# A nanobody against diadenosine hexaphosphate hydrolase, variant by variant

Our target was diadenosine hexaphosphate hydrolase, a nucleotide-cleaving enzyme from Alphaproteobacteria. The site consisted largely of loops, with contributions from helix and strand, and it mixed hydrophobic side chains with charges of both signs.

Here is the target: MPEQSKTTMNQLFPQTAPGAVDADAVLPRRQVAALCWRKHKGRKEVLLITSRDTGRWVVPKGWPIEGLTAAQSALQEAWEEAGVRADADKARFIGRFVYHKGLRDGRTLPVEAELYKVRLRDDEMRDRFPEARERRRLWVTPRKAAKLVDEPELQDILRRF

And here is the starting binder, a nanobody: EVQLLESGGGEVQPGGSLRLSCAASGFTLGDYHMSWYRQAPGKQREWVSVIARGGSTYYAESVKGRFTISRDNAKNTLYLQMSSLRAEDTAVYYCAKRSYTKDGEIISYWGQGTLVTVKP

Structure prediction before any mutation:
């Protein structure tokens, strides 16, 4: 018989486990995110996508994948959500931001995303990718991106980018 | 019902090759990250490789360059092609479907495993 189990985040990644939630000691759960950027006509541009839930402009992000580094996980999300095919070895940590994720039971949970920047070459974007029918993509300057995203720490990162 | 069934294990000489298979039922294999793990006698189960949703592949450093993960979506089957096998590759190999819920919990399904023995 195949083995089946339901594992909390604390049980799956002991060295990286988010703590058990209580009212006085909530630690943000950790995600990874990608700031994909390019030089286009002499300017930096960064890639935003629409959130599936609200349609707001966000960066590609998601839960870490076991076996992968945070940078590899961030680039895997950028592939699935935005069609980015870039080398994770070129990705560099650039900061963190917090957002509040709605849960099925109506609560919200703070989630901290570790942000990795990666410069794209012209051939590192694809039009066919896993979520192509669910996401819009937008290339904008960092300053405009800072006006489009909701998270204060991400806005600050983008203003300095 | 999610089911995973590994096959293809056996005995092999050092430097030899084996191909492991994992037949999946109850879900569409290509919609999920799919992984191989292994457990040597007396040791903890360790991650070997993953093929992510969308086809990207990743490997533990100890197997990089020697093992290749793949899948056949038409057959709903995951593979691990192992080459240049070494004594330290001796283990029971498990296919796994591990995914996050929207709330951040991990749900894991494991096969029964298939034994690979690399002879001295």
């Amino acid at each position: 018989m195949p083995e089946q189990s339901k594992t909390t985040m604390n049980q799956l990644f002991p060295q990286t486990a988010p703590g058990a939630v209580d009212a006085d000691a909530v630690l943000p759960r950790r995600q990874v995110a990608a700031l994909c950027w390019r030089k286009h006509k002499g300017r930096k541009e960064v890639l935003l996508i629409t959130s599936r839930d609200t349609g707001r402009w966000v960066v590609p992000k998601g839960w870490p994948i076991e076996g992968l580094t945070a940078a590899q996980s961030a680039l895997q999300e950028a592939w699935e959500e935005a069609g980015v095919r870039a080398d994770a070895d070129k990705a560099r940590f650039i900061g963190r931001f917090v957002y509040h994720k709605g849960l099925r039971d109506g609560r919200t949970l703070p989630v901290e995303a570790e942000l990795y920047k990666v410069r794209l070459r012209d051939d590192e974007m694809r039009d066919r990718f896993p979520e192509a029918r669910e996401r819009r993509r937008l290339w904008v300057t960092p300053r405009k991106a800072a006006k489009l995203v909701d998270e204060p720490e991400l806005q600050d990162i983008l203003r300095r980018f | 019902e999610v089911q995973l069934l590994e096959s293809g294990g056996g005995e092999v000489q050092p430097g030899g090759s084996l191909r492991l298979s994992c037949a999946a039922s109850g879900f569409t294999l290509g919609d999920y990250h799919m992984s191989w793990y292994r457990q040597a006698p007396g040791k903890q189960r360790e991650w070997v490789s993953v093929i992510a949703r969308g086809g990207s592949t990743y490997y533990a450093e100890s197997v990089k360059g020697r093992f290749t993960i793949s899948r056949d979506n038409a057959k709903n089957t995951l593979y691990l092609q192992m080459s240049s096998l070494r004594a330290e590759d001796t283990a029971v190999y498990y296919c796994a479907k591990r995914s996050y819920t929207k709330d951040g919990e991990i749900i894991s399904y494991w096969g029964q495993g298939t034994l690979v023995t690399v002879k001295p």

The structures and binding effects we will discuss were all computed, so take them as plausible estimates rather than measurements. Residues are numbered sequentially along each chain, with no antibody scheme. Each variant was built on the best design so far, the baseline, and compared with it.

## Arg98Pro, Ile107Leu and Tyr109Val

Let's begin in CDR3, the binder's third binding loop. Arg98 formed a salt bridge with target Glu66 and rested against Leu12, Ile107 grazed target Lys6, and Tyr109 lay against target Gln4.

Replacing all three brought a large predicted loss. The binder shifted, Pro98 found no lasting partner, and the other new residues only brushed the target. Losing the salt bridge and constraining the loop with proline may have hurt, but we cannot separate the replacements.

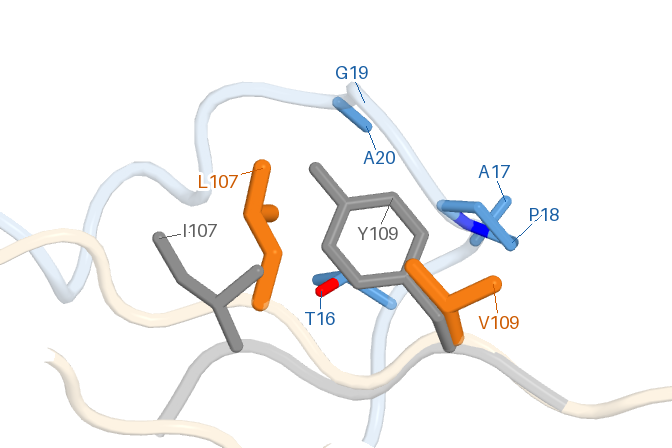
Ile107Leu and Tyr109Val near target Thr16, Ala17 and Pro18, with the old binder overlaid on the new pose, old side chains gray, new ones orange and target residues blue. Dashes in these pictures mark polar contacts in a single prediction; the description keeps to bonds found in a majority of the models.

## Tyr100Leu

Nearby in CDR3, Tyr100 leaned on target Trp63 and hydrogen-bonded to the backbone of Pro64.

With leucine, the nanobody was predicted to bind far worse. In a shifted pose, Leu100 touched target Trp63 and Pro28 without the hydrogen bond. Perhaps its branched shape suited this surface less well than a flat ring.

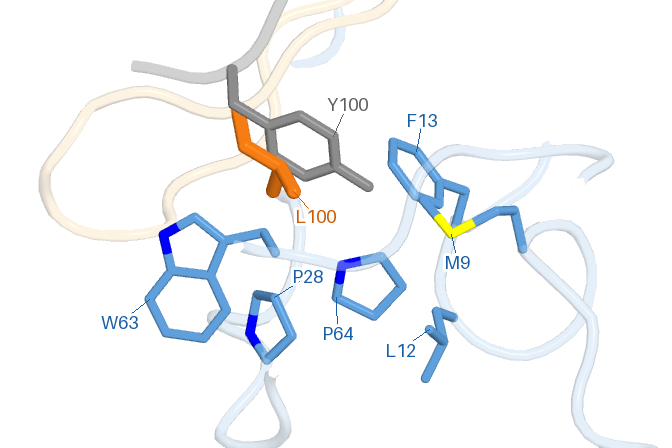
Tyr100Leu beside target Pro28, Trp63 and Pro64.

## Arg53Phe

Now to CDR2, where Arg53 paired with target Glu131, lay against Glu80 and made a backbone hydrogen bond to Gln76.

The calculation strongly disfavored phenylalanine and could not place the binder reliably. An uncharged ring was presumably a poor partner for those glutamates.

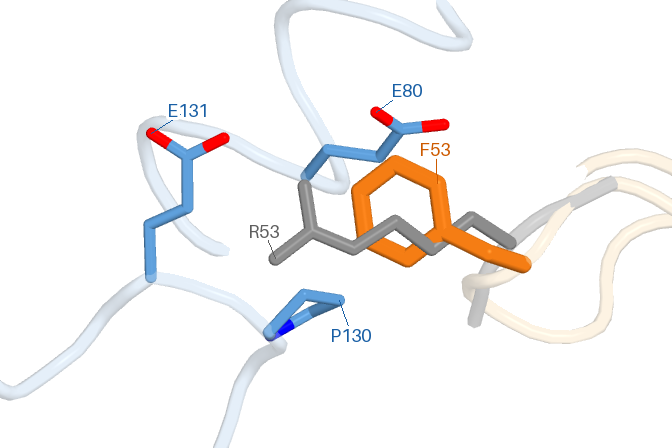
Arg53Phe overlaid on the baseline pose, near target Glu80, Pro130 and Glu131.

## Arg98Phe

This variant changed only Arg98, the CDR3 partner of target Glu66 and Leu12.

The modelled interaction became much weaker, and no dependable arrangement emerged. Phenylalanine offered hydrophobic surface but no salt bridge, which suggested that charge mattered here.

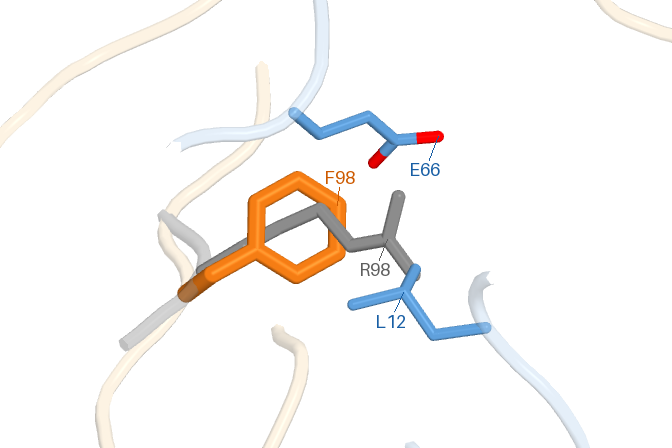
Arg98Phe overlaid on the baseline pose, with target Leu12 and Glu66.

## Ser108Lys

Ser108, late in CDR3, made only glancing contact with target Glu3, Ser5 and Thr7.

Lysine left the nanobody far less likely to bind, by the model, and its placement uncertain. The serine's slight contacts did not explain so large an effect.

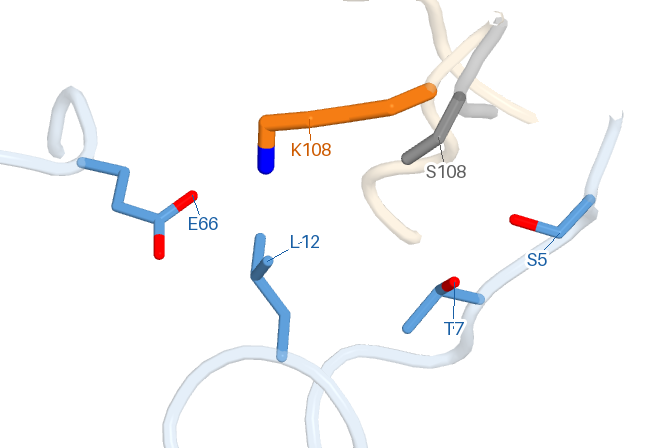
Ser108Lys overlaid on the baseline pose, near target Ser5, Thr7, Leu12 and Glu66.

## Tyr100Ala

Here alanine removed both the ring that Tyr100 laid against target Trp63 and its hydrogen bond to the Pro64 backbone.

Predicted binding was about the same, and the starting design remained the baseline. Ala100 still touched Trp63, while binder Lys102 gained a backbone hydrogen bond to target Lys101. So the tyrosine appeared dispensable, and leucine's trouble more likely came from its own shape.

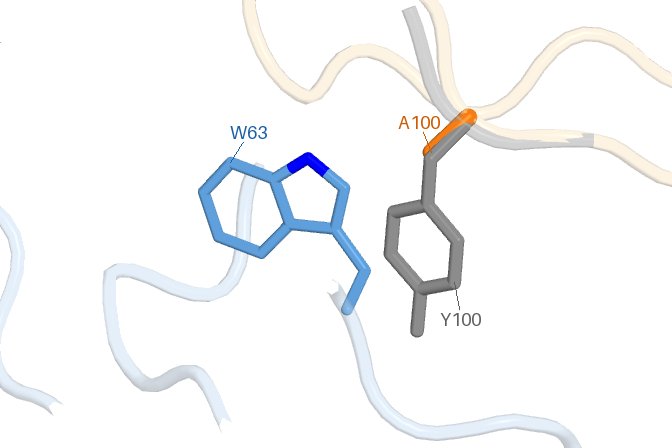
Tyr100Ala beside target Trp63, with the old binder overlaid on the new pose.

## Gly54Met

Gly54 in CDR2 sat just within reach of target Trp79, Arg85 and Pro130.

Methionine produced a large predicted loss, with no trustworthy pose. Its flexible chain may have fitted poorly or disturbed the loop, though the contacts left the cause open.

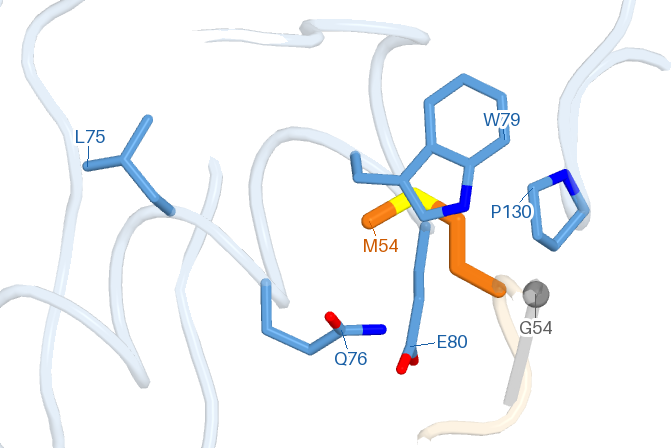
Gly54Met overlaid on the baseline pose, near target Trp79, Glu80 and Pro130.

## Ile106Leu

Ile106 in CDR3 rested on target Phe13. Leucine kept the size and moved the branch point.

This variant was predicted to bind better and became the baseline. Leu106 settled against target Thr7 and Thr8, and binder Val50 met target Ile65, although binder Tyr100 lost its hydrogen bond to Pro64. The altered branching probably let the surfaces fit together more comfortably.

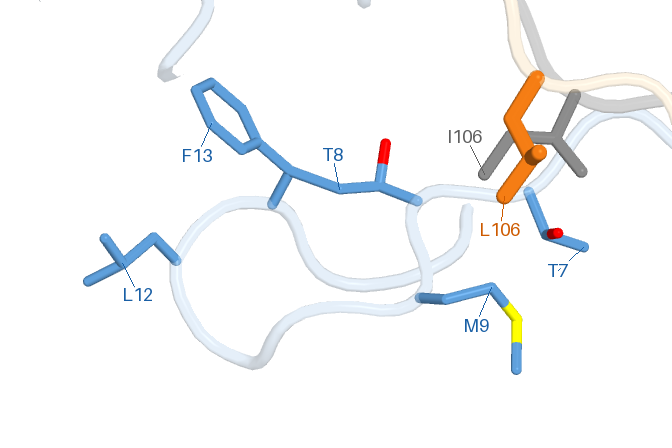
Ile106Leu among target Thr7, Thr8 and Phe13.

## Gly54Leu, Arg98Asn and Asp103Glu

In that baseline, Gly54 still skimmed target Trp79, Arg85 and Pro130, and Arg98 paired with Glu66. Asp103 in CDR3 touched target Leu103 and held Arg104 through a salt bridge and a hydrogen bond to its backbone.

The combination was heavily disfavored by the calculation and gave no reliable complex. Removing the charge at position 98 was again a suspect, though any of the replacements could have contributed.

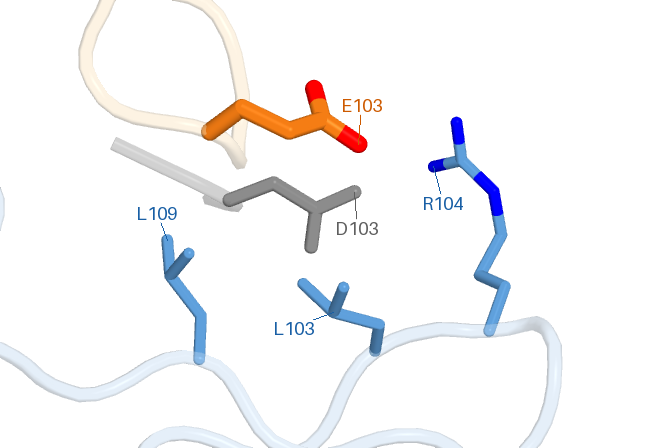
Asp103Glu with target Leu103, Arg104 and Leu109.

## Arg53Lys, Lys102Val and Ile107Thr

Arg53 now formed salt bridges with target Glu80 and Glu131. In CDR3, Lys102 paired with the target's Asp53, and Ile107 lay against target Gln4 and Lys6.

The modelled interaction was essentially unchanged, so the baseline stayed. In a shifted pose, Lys53 kept contact with Glu80 and Gln76 without the salt bridges, Val102 grazed target Lys101, and Thr107 touched Lys6. Either the lost charge pairs were dispensable here, or the replacements offset one another.

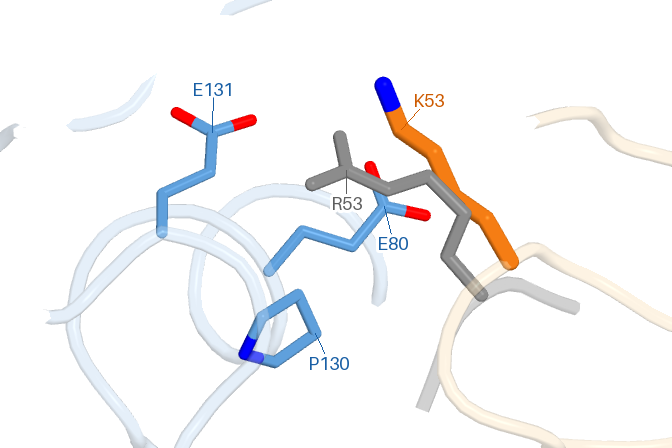
Arg53Lys near target Glu80, Pro130 and Glu131.

## Lys102Glu

What about reversing the charge of Lys102, the partner of target Asp53?

That gave a predicted gain, and Glu102 was carried forward. The pose shifted, and the glutamate lay against target Leu103 and Arg104, forming a salt bridge with the arginine and a hydrogen bond to its backbone. An acid apparently found better company there than lysine had at Asp53. Notice that an existing salt bridge did not tell us which charge the position preferred.

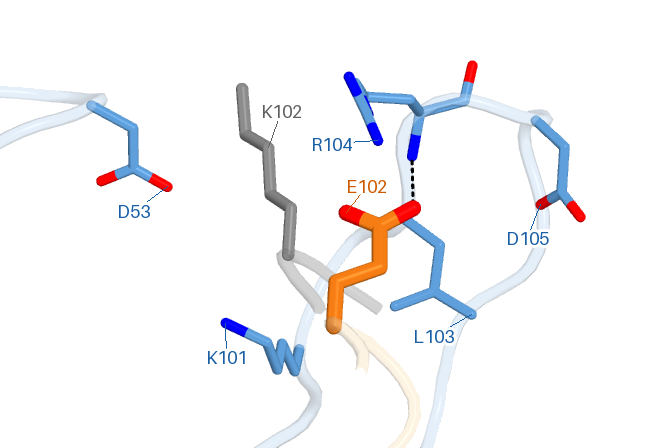
Lys102Glu with target Asp53, Lys101, Leu103 and Arg104.

## Ala52His, Glu102Ile and Ile107Gln

Ala52 in CDR2 sat against target Gln76, Glu102 engaged target Leu103 and Arg104, and Ile107 touched target Gln4.

By the model, this variant was much less likely to bind. Its position was unresolved, so we can only infer that losing the acid, or crowding Gln76 with histidine, played a part.

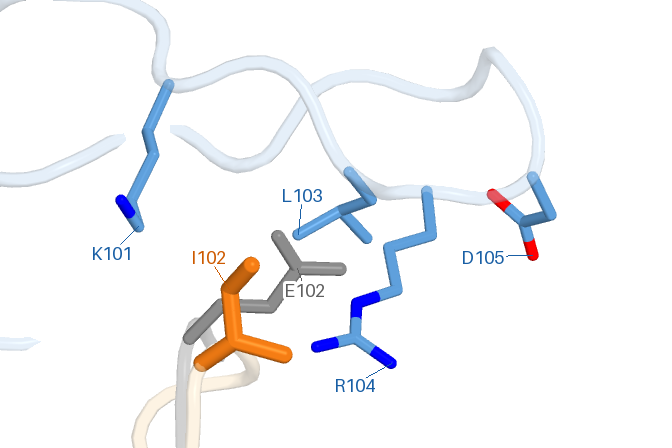
Glu102Ile near target Lys101, Leu103 and Arg104.

## Arg53Lys, Tyr58Leu and Thr101Glu

Arg53 bridged to target Glu80 and Glu131. Tyr58, also in CDR2, touched target Leu68 and hydrogen-bonded to Gln76, while Thr101 in CDR3 brushed target Trp63.

A large predicted loss followed. Lys53 scarcely reached Glu80, Leu58 kept Leu68 but lost the hydrogen bond, and Glu101 remained peripheral. Since lysine at 53 had been tolerated in different company, suspicion fell on the other replacements, without proof.

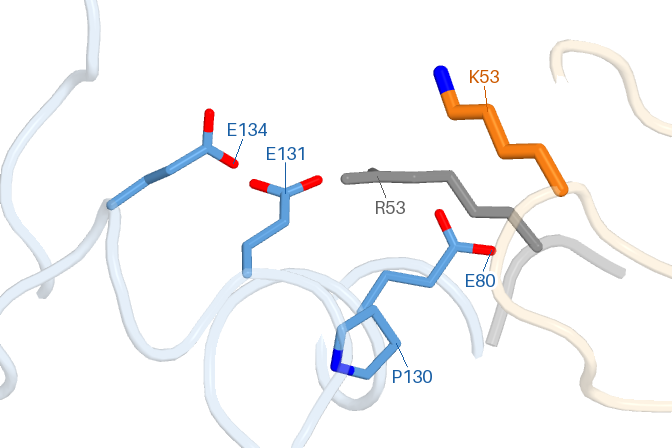
Arg53Lys with target Glu80, Glu131 and Glu134.

## Ser108Val

Back to Ser108, which in this baseline lightly touched target Glu3 and Gln4.

Valine made the modelled interaction far weaker. It found no stable contact, the binder moved, and binder Glu105 lost its salt bridge to target Lys6. Together with the lysine result, this suggested that a small serine helped CDR3 hold its shape.

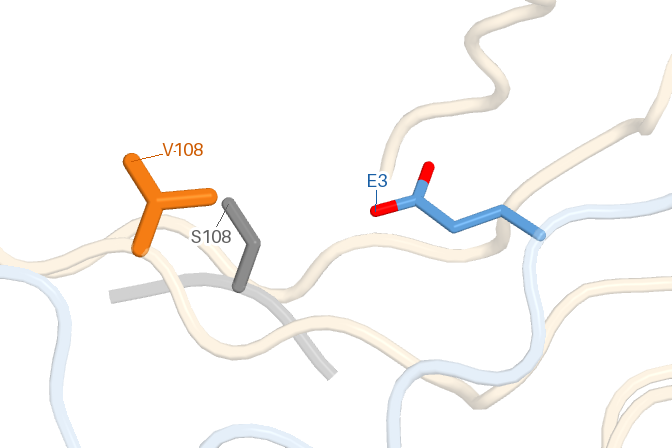
Ser108Val near target Glu3.

## Gly54Phe, Glu102Asp and Glu105Leu

Gly54 lay at the fringe of target Trp79, Arg85 and Pro130. In CDR3, Glu102 engaged target Leu103 and Arg104, and Glu105 paired with target Lys6.

The calculation favored this variant, and it became the baseline. In a shifted pose, Phe54 rested on target Glu80 and Pro130, Asp102 kept its neighbors but formed its salt bridge with target Lys101, and Leu105 grazed target Ala25. Binder Arg98 gained a salt bridge to target Asp22.

Aromatic rings often sit well against proline, which might explain why phenylalanine was accommodated where methionine was not. Still, no single replacement could take the credit.

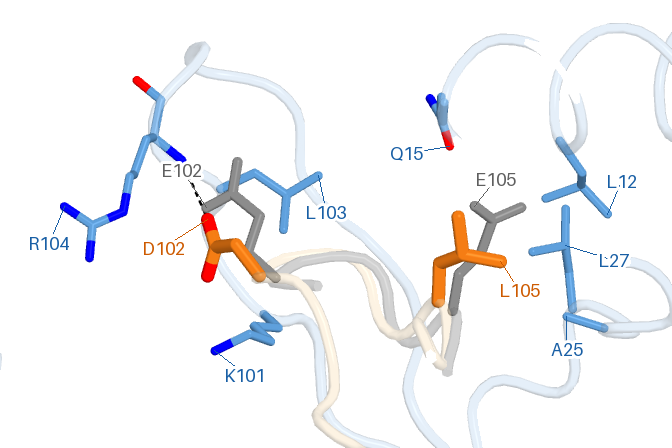
Glu102Asp and Glu105Leu near target Ala25, Lys101, Leu103 and Arg104, with the old binder overlaid on the new pose.

## Val50Ile, Arg53Ile and Ser56Glu

These replacements all fell in CDR2, where Val50 touched target Ile65, Arg53 paired with target Glu131, and Ser56 hydrogen-bonded to target Gln76.

The variant was predicted to bind much worse, with no convincing placement. Removing a positive charge and adding a negative one plausibly made the loop a poor match for this acidic region.

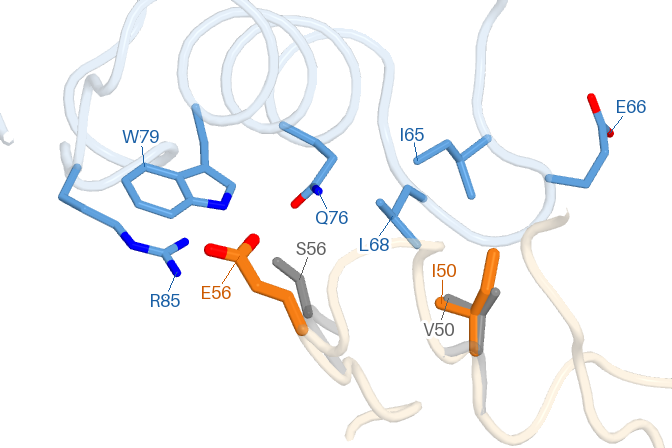
Val50Ile and Ser56Glu overlaid on the baseline pose, near target Ile65, Gln76 and Arg85.

## Leu105His

Leu105 in CDR3 had only a faint contact with target Ala25.

Histidine made no appreciable difference to predicted binding, so leucine stayed. The pose shifted and His105 hydrogen-bonded to target Asp24 and Arg29. Such bonds may merely have repaid the cost of displacing water.

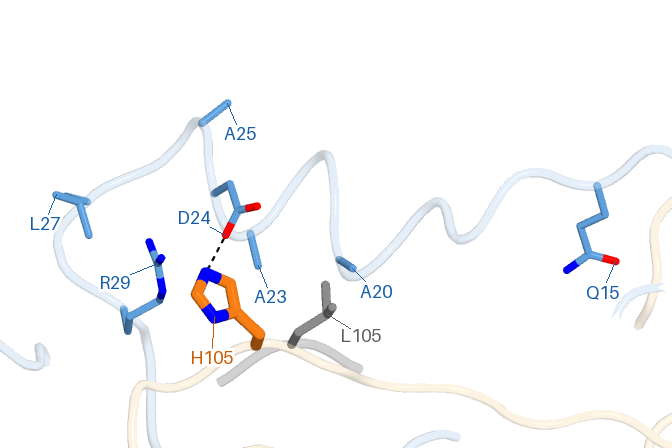
Leu105His among target Asp24, Ala25 and Arg29.

## What this target wanted from a binder

The best design came from the Gly54Phe, Glu102Asp and Glu105Leu variant. Relative to the start, it carried Gly54Phe, Lys102Asp, Glu105Leu and Ile106Leu, and it was predicted to bind far better, with a confidently modelled interface.

Its sequence was: EVQLLESGGGEVQPGGSLRLSCAASGFTLGDYHMSWYRQAPGKQREWVSVIARFGSTYYAESVKGRFTISRDNAKNTLYLQMSSLRAEDTAVYYCAKRSYTDDGLLISYWGQGTLVTVKP

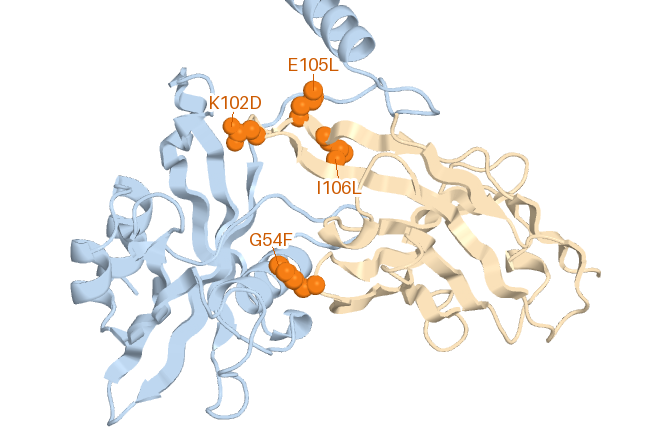
The final complex, with the target pale blue, the binder pale orange and side chains that differ from the start as orange spheres.

In CDR3, the predictions favored an acid at 102 facing target Lys101 and Arg104, arginine at 98 near target Asp22 and Glu66, and leucine at 106. Position 100, against target Trp63, accepted tyrosine or alanine, and 105 accepted leucine or histidine.

In CDR2, they favored a positive residue at 53 near target Glu131 and, in combination, phenylalanine at 54 against target Pro130. The interface also rested on residues never varied alone: binder His33, Trp47, Val50 and Tyr58 covered target Ile65, Gly67 and Leu68, binder Ser56 and Tyr58 hydrogen-bonded to target Gln76, and binder Asp103 met target Arg29 and Leu103.

The predictions argued against uncharged residues at 53 or 98, leucine at 100, methionine at 54, and lysine or valine at 108, where a small serine was favored even though it hardly met the target.